# Side-chain chemistry in a minibinder for a putative gamma-glutamylcyclotransferase

A surface that mixes nonpolar side chains, carboxylates and exposed backbone poses a chemical problem: a binder must cover the oily patches while compensating any polar groups that it takes away from water. The site examined here, on a putative gamma-glutamylcyclotransferase from Rhodospirillales, was such a surface. All structures and outcomes were computed, and the judgments of binding describe predicted interfaces that no experiment has tested.

The target sequence, possibly a single domain of the protein, was: MILFLYGTLLDPEVLARMSGEPDLPRRLRPARLQGWRRVFLRGTPYPTLVEDAASVVEGAAVRAGPAALARLSEYEGSAYAMVPLTVMTDGGPLRARAWIAPASRADADRPWP

The starting 68-residue minibinder was: SRPRTPEEQAVLERFADINARYVAALIRRLREGTPESVREAARLAREYRAIARLFMRLPPELFGEGPN

The predicted pose of the binder on its target:
Amino acid sequence: MILFLYGTLLDPEVLARMSGEPDLPRRLRPARLQGWRRVFLRGTPYPTLVEDAASVVEGAAVRAGPAALARLSEYEGSAYAMVPLTVMTDGGPLRARAWIAPASRADADRPWP
Amino acid sequence: SRPRTPEEQAVLERFADINARYVAALIRRLREGTPESVREAARLAREYRAIARLFMRLPPELFGEGPN
């Protein structure tokens, strides 16, 4: 499964620790997600995404195996769902998934930098 | 929800600033991989951890509309 990461999991130290795979961060690739914007998840300091046709989210793509995915899903918790999306990489468009909270939980007026 | 105090507003603004620079530095490190980009991301990771501790102490009502 290919993941699009847009928050603190972009930090190689965090990603290695939370995935349980020390080498996973070396496989990160820059990726852009058109038509979305980072915002606060309401009532938390954590990010989510909302659709916004004029915006682009800078992040990274990485292929994760079942064990890393399970550990990362436990880290993300139940507030997020895996949402299919297409990201742009240097190698062209790539089908990926990202943890995104329901839009009703997003604080759309508070950008998450 | 209530008006933020000046202290609460300062923490929110500093968190947003540091977080934006931290995320940008992580992306730059990924794209460039230079020793300077690695050092900058590490420096901002430390700043982020410091401000995140203050941010986590803020009253929950400041994180937008609560569960109401």

The binder's first helix ran across the site, placing Phe15 against target Phe40, Val23 against target Trp112, and Leu26 and Ile27 against target Leu10. A second helix and the C-terminal loop supplied further contacts. Each round introduced several mutations into the best design so far and was compared with it, so explanations involving any one residue are inferences.

## Glutamate at 16, isoleucine at 26

Glutamate in place of Ala16 and isoleucine in place of Leu26 weakened the modelled interaction. Ala16 had only grazed target Pro113, whereas Leu26 had rested on target Leu10 and Asp11. The variant could not be positioned reliably, which left its contacts unknown, and the starting design was kept.

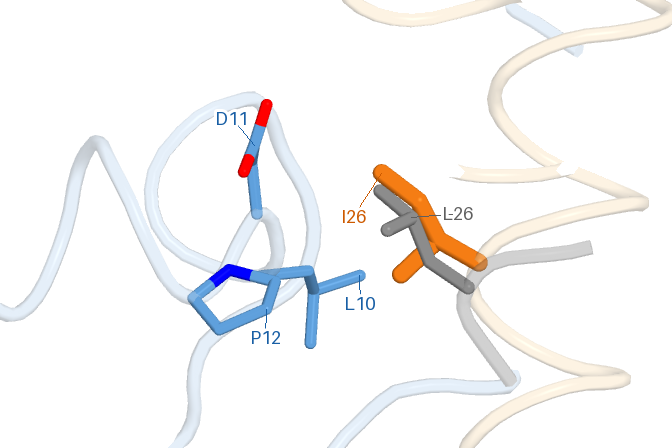
Isoleucine (orange) in place of binder Leu26 (gray), with target Leu10, Asp11 and Pro12 in blue. Here and below, any dashes link polar atoms that lie close in one sampled model; the text counts only contacts that most of the models share.

## Phenylalanine at 12, threonine at 19

Phenylalanine in place of Leu12 and threonine in place of Asn19 made the modelled interaction much stronger. Leu12 had scarcely reached the target, but Phe12 lay against target Gly43, Thr44 and Pro45, a loop that plausibly suited a broad, flat ring. Thr19 kept the contact with target Trp112 and gave up Pro113.

The binder also shifted. Its Phe15 moved from target Phe40 to Tyr46, its Ala16 settled on target Phe40, and its Arg4 hydrogen-bonded to the backbone of target Gly43, while its Tyr48 left target Thr8. Both mutations were carried forward.

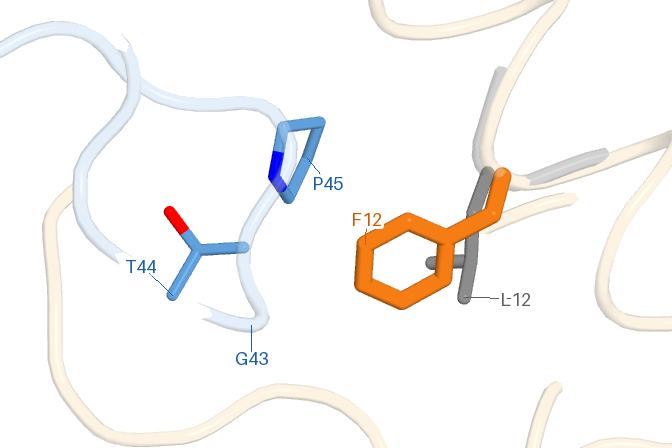
Phenylalanine in place of Leu12 beside target Gly43, Thr44 and Pro45, with the old binder laid onto the new pose.

## Histidine at 27, phenylalanine at 29, tryptophan at 65

With histidine in place of Ile27, phenylalanine in place of Arg29 and tryptophan in place of Glu65, the modelled interaction became far weaker. Ile27 had covered target Leu10, Glu58 and Gly59, binder Arg29 had been peripheral, and Glu65 had met target Ala79. No dependable complex emerged to show which change mattered, and none was retained.

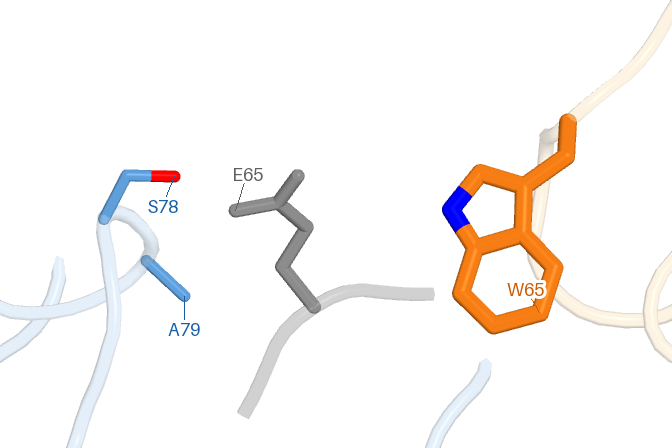
Tryptophan in place of Glu65 near target Ser78 and Ala79, with the variant laid onto the earlier pose.

## Tyrosine at 27, arginine at 67

With tyrosine in place of Ile27 and arginine in place of Pro67, the modelled interaction grew stronger. Tyr27 exchanged target Leu10 for Pro30 while staying on Glu58 and Gly59. Arg67 preserved the packing against target Tyr46 and Tyr75, bonded through its backbone to target Thr8 and Tyr75, and added a hydrogen bond to the latter's main chain. Replacing proline frees an amide hydrogen and relaxes the chain, which may have helped the loop find these partners. Both mutations were kept.

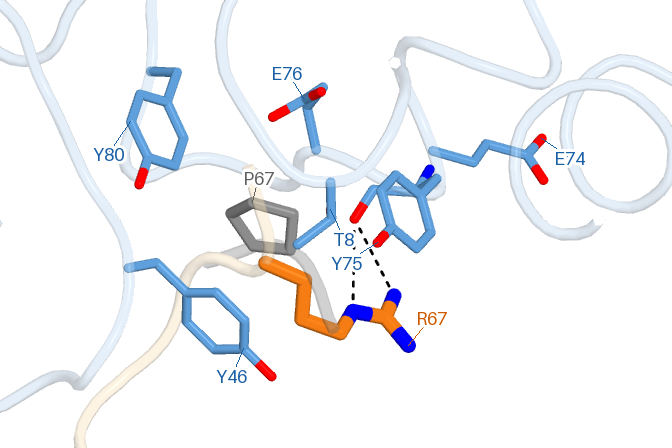
Arginine in place of Pro67 among target Thr8, Tyr46, Tyr75 and Glu76.

## Methionine at 23, histidine at 27

Methionine in place of Val23, paired with histidine in place of Tyr27, greatly weakened the modelled interaction and was discarded. Met23 added target Thr8 and Leu10 to valine's partners, Gly7 and Trp112. His27 bonded to the backbone of target Gly59 but lost Pro30. Meanwhile, binder Leu26 left target Leu10, and binder Arg49 lost a salt bridge to target Asp11. The longer methionine may have gained contacts at its neighbours' expense.

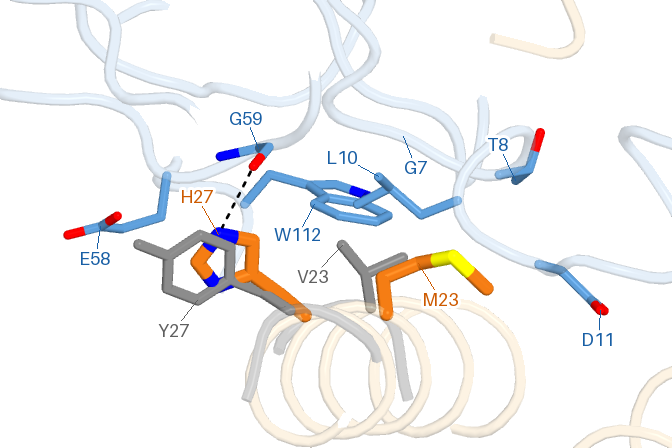
Methionine in place of Val23 and histidine in place of Tyr27, with target Gly7, Leu10, Glu58, Gly59 and Trp112.

## Aspartate at 26 and 65, methionine at 62

This round put aspartate in place of both Leu26 and Glu65, and methionine in place of Leu62. The modelled interaction was much weaker, with no trustworthy placement, and the variant was dropped. Leu62 and Glu65 had made only glancing contacts. Suspicion therefore fell on position 26, where a carboxylate would have faced the target's nonpolar Leu10 and negatively charged Asp11.

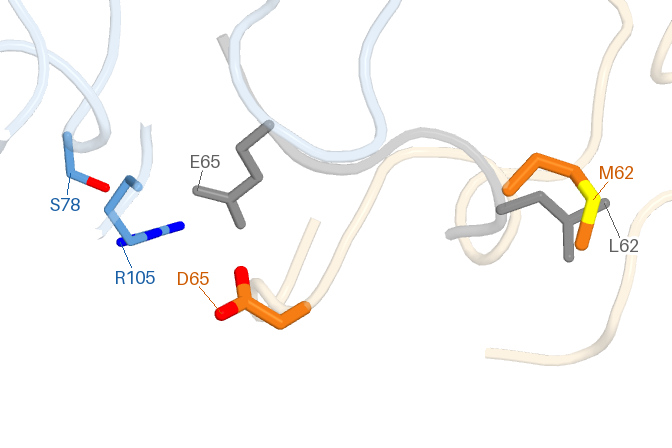
Aspartate in place of Glu65 and methionine in place of Leu62, overlaid on the earlier pose with target Ser78 and Arg105.

## Valine at 20, isoleucine at 27, arginine at 63

Valine in place of Ala20, isoleucine in place of Tyr27 and arginine in place of Phe63 together strengthened the modelled interaction. Val20 offered more nonpolar surface to the same target residues, Trp112 and Pro113. Restoring Ile27 traded target Pro30 back for Leu10, and binder Leu30 gained target Ala60. Arg63, like the phenylalanine before it, hardly met the target, so closer packing along the first helix seemed the likelier explanation. This became the best design so far.

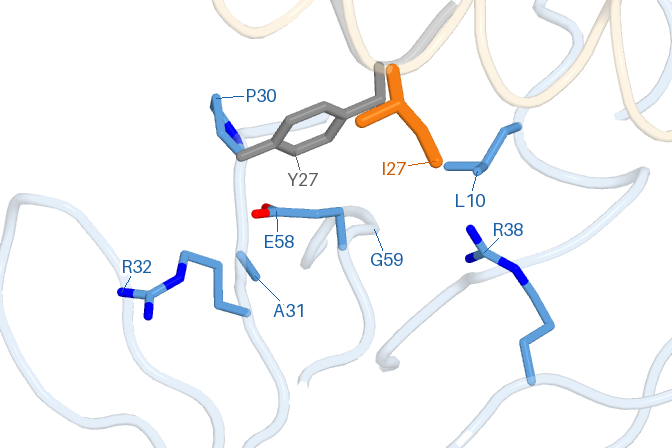
Isoleucine in place of Tyr27, with target Leu10, Pro30, Glu58 and Gly59.

## Glutamate at 23, leucine at 29

Glutamate in place of Val23 and leucine in place of Arg29 left the modelled interaction far weaker, and neither was adopted. Glu23 stayed on target Gly7 and bonded to the Thr8 backbone, but both it and binder Thr19 lost target Trp112. Leu29 turned a marginal contact into no steady one. A hydrogen bond probably could not repay the cost of dehydrating a charge where valine had sat.

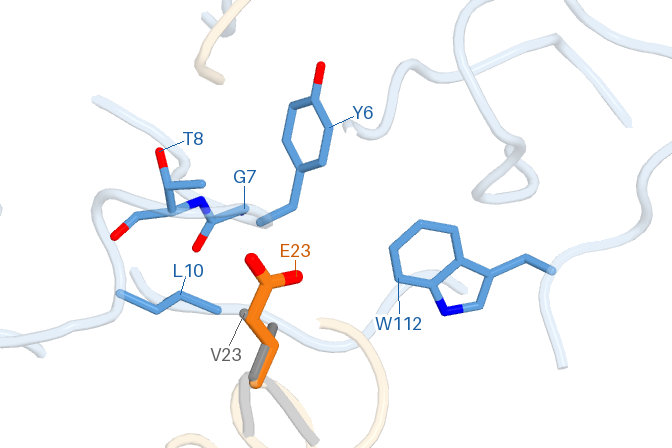
Glutamate in place of Val23, with target Gly7, Thr8 and Trp112.

## Glutamine at 16, phenylalanine at 49

Introducing glutamine in place of Ala16 and phenylalanine in place of Arg49 gave a weaker modelled interaction. Gln16 still touched target Phe40 and Pro45 and added hydrogen bonds to target Arg110 and the Thr44 backbone. Phe49 rested on target Asp11 but could not replace arginine's salt bridges to Asp11 and Glu13. That loss may have outweighed the new bonds, and the pair was set aside.

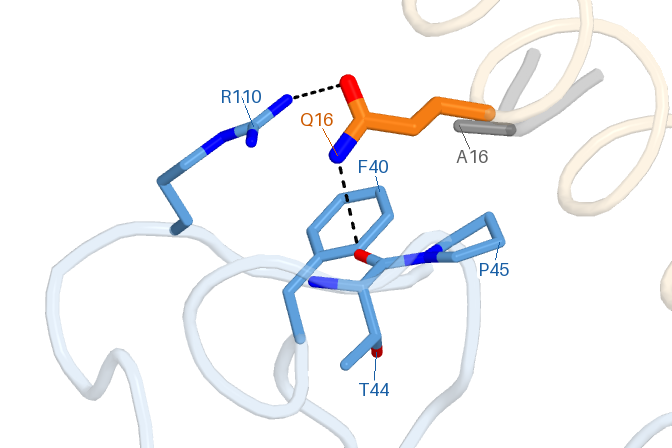
Glutamine in place of Ala16, with target Phe40, Thr44, Pro45 and Arg110.

## Lysine at 27, threonine at 68

Lysine in place of Ile27 and threonine in place of Asn68 weakened the modelled interaction and were not kept. Lys27 lost target Gly59 and brought its charge near target Arg38, a likely source of repulsion. Thr68 formed its own polar network with target Gly7, Thr8, Glu76 and Tyr80, but lacked asparagine's hydrogen bonds to target Tyr6 and the Trp99 backbone.

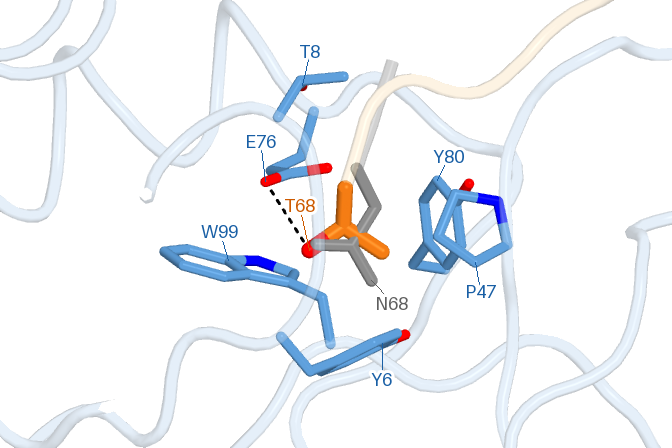
Threonine in place of Asn68, with target Tyr6, Thr8, Glu76, Tyr80 and Trp99.

## Leucine at 16 and 31, arginine at 66

With leucine in place of both Ala16 and Arg31, and arginine in place of Gly66, the modelled interaction got weaker. The leucines kept the existing target partners, Phe40 and Pro45 for position 16 and Pro30 for position 31. Arg66 merely brushed target Arg105, while binder Arg67 lost target Tyr46 and its backbone bond to target Thr8. The loop may have depended on glycine's flexibility. The best design so far stood.

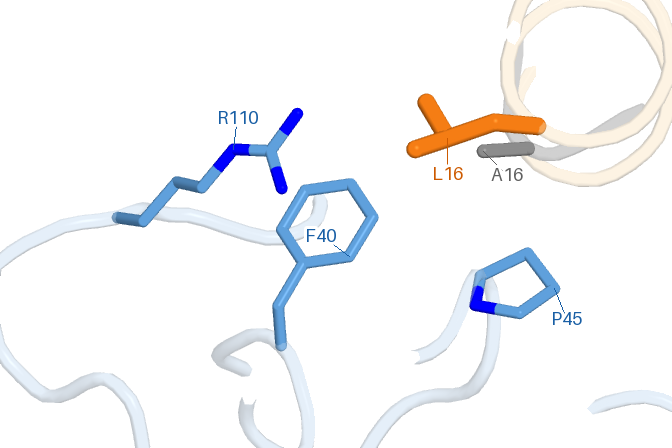
Leucine in place of Ala16, with target Phe40, Pro45 and Arg110.

## Asparagine at 26, lysine at 30, tryptophan at 55

Asparagine in place of Leu26, lysine in place of Leu30 and tryptophan in place of Phe55 sharply weakened the modelled interaction and were rejected. Leu26 had covered target Leu10 and Asp11, Leu30 had spanned target Leu28, Arg29, Pro30 and Ala60, and Phe55 had met target Pro45. Making both leucine positions polar plausibly broke up the helix's hydrophobic face, although the variant's placement was too uncertain to confirm this.

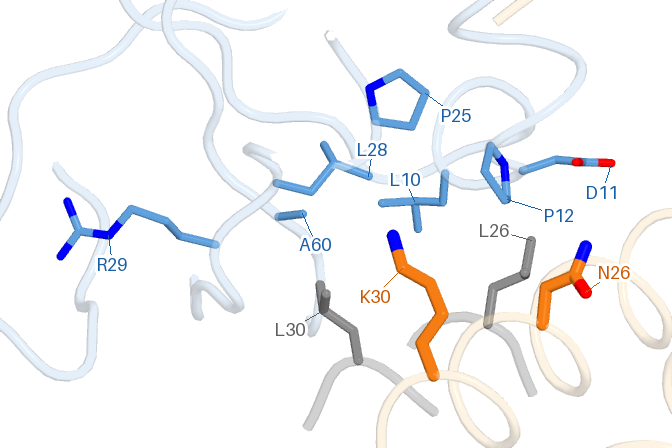
Lysine in place of Leu30 and asparagine in place of Leu26, with target Leu10, Asp11, Leu28 and Ala60.

## Isoleucine at 20, arginine at 68

Isoleucine in place of Val20 and arginine in place of Asn68 left the modelled interaction essentially unchanged. Ile20 reached target Phe40 as well as Trp112 and Pro113. Arg68 retained only packing against target Glu76, and binder Arg67 lost its backbone bonds to target Thr8 and Tyr75. Extra nonpolar contact may have offset the missing hydrogen bonds, or those bonds may have contributed little. The earlier design was retained.

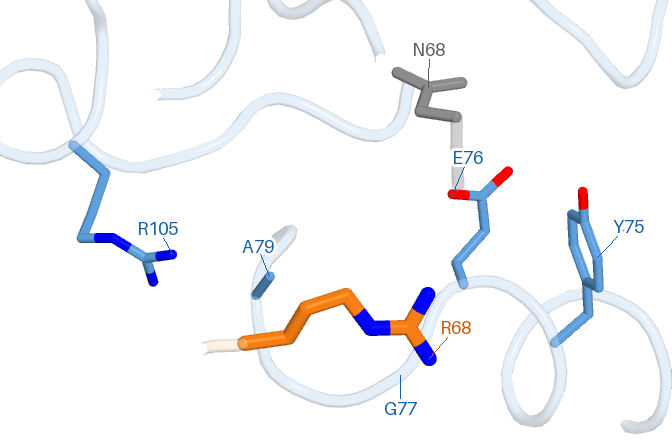
Arginine in place of Asn68 near target Tyr75, Glu76 and Ala79, with the old binder laid onto the new pose.

## Histidine at 49, valine at 55

Histidine in place of Arg49 and valine in place of Phe55 produced a weaker modelled interaction, and neither went forward. His49 hydrogen-bonded to target Asp11 and Glu13, but a largely neutral ring was probably a poor substitute for arginine's salt bridges. The smaller Val55 no longer held steady contact with target Pro45.

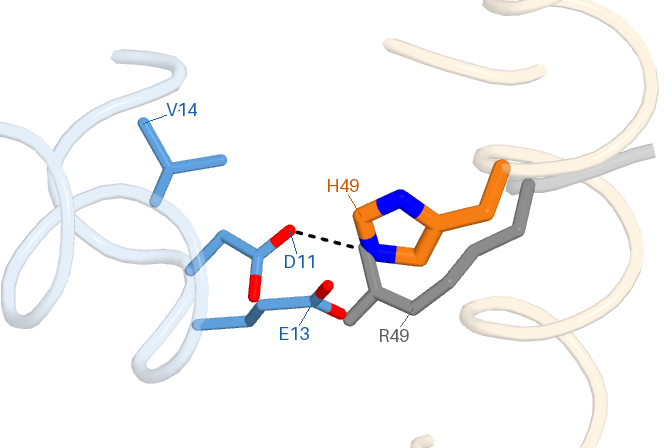
Histidine in place of Arg49, with target Asp11, Glu13 and Val14.

## Phenylalanine at 23, isoleucine at 30, asparagine at 49

This round combined phenylalanine in place of Val23, isoleucine in place of Leu30 and asparagine in place of Arg49. The modelled interaction became much weaker, and the variant was discarded. Phe23 added target Thr8, Ile30 lost target Ala60, and the short, neutral Asn49 abandoned the salt bridges without finding a steady partner. Bulk at position 23 may have compounded these losses, though the contacts did not show how.

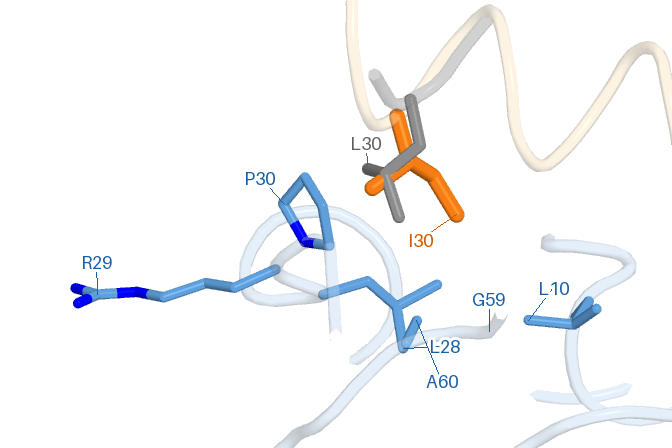
Isoleucine in place of Leu30, with target Leu28, Arg29, Pro30 and Ala60.

## Arginine at 55, valine at 66

With arginine in place of Phe55 and valine in place of Gly66, the modelled interaction weakened. Arg55 gave up target Pro45 and only skimmed Tyr46. Val66 packed against target Leu41, Ala79 and Tyr80, more than glycine had managed, yet binder Arg67 lost its backbone bonds to target Thr8 and Tyr75. A branched residue may have constrained the loop unfavorably. Neither mutation was kept.

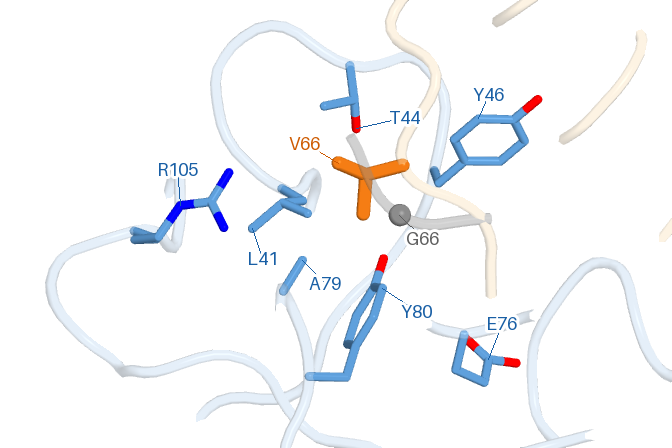
Valine in place of Gly66, with target Leu41, Ala79 and Tyr80.

## The resulting design and the site's preferences

The best design overall carried phenylalanine in place of Leu12, threonine in place of Asn19, valine in place of Ala20, arginine in place of Phe63 and arginine in place of Pro67. Its modelled interaction was far stronger than that of the start, and its interface was predicted with confidence.

Its sequence was: SRPRTPEEQAVFERFADITVRYVAALIRRLREGTPESVREAARLAREYRAIARLFMRLPPELRGEGRN

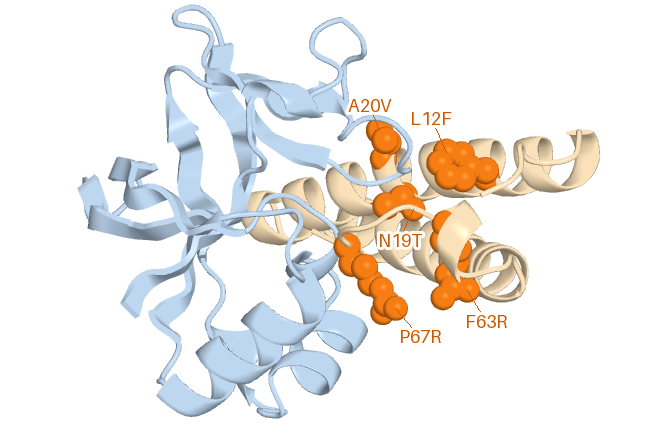
The whole final complex, with the target in pale blue, the binder in pale orange and side chains that differ from the start as orange spheres.

Although no mutation was tested alone, the predictions favored a largely nonpolar face on the binder's first helix. At one end, aromatic Phe12 and Phe15 covered the loop around target Pro45, beside a small Ala16. In the middle, Thr19, valine or isoleucine at 20 and a compact Val23 met target Trp112, while Tyr22 hydrogen-bonded to target Asp11. Further along, Leu26 and Ile27 covered target Leu10, and Leu30 reached target Pro30 and Ala60. Tyrosine was also accommodated at 27.

On the second helix, the predictions favored a positively charged Arg49 opposite target Asp11 and Glu13, and Phe55 against target Pro45. In the binder's tail, they favored a flexible Gly66 followed by Arg67, whose backbone bonded to target Thr8 and Tyr75. The polar network of binder Asn68 appeared less essential.

The changes to avoid, judging from the variants with weaker predicted binding, were larger side chains at binder positions 16, 23 and 66, polar or charged ones at 26, 27 and 30, and replacement of Arg49 or Phe55. New contacts seldom improved the prediction when they came at the cost of existing packing or charge pairing.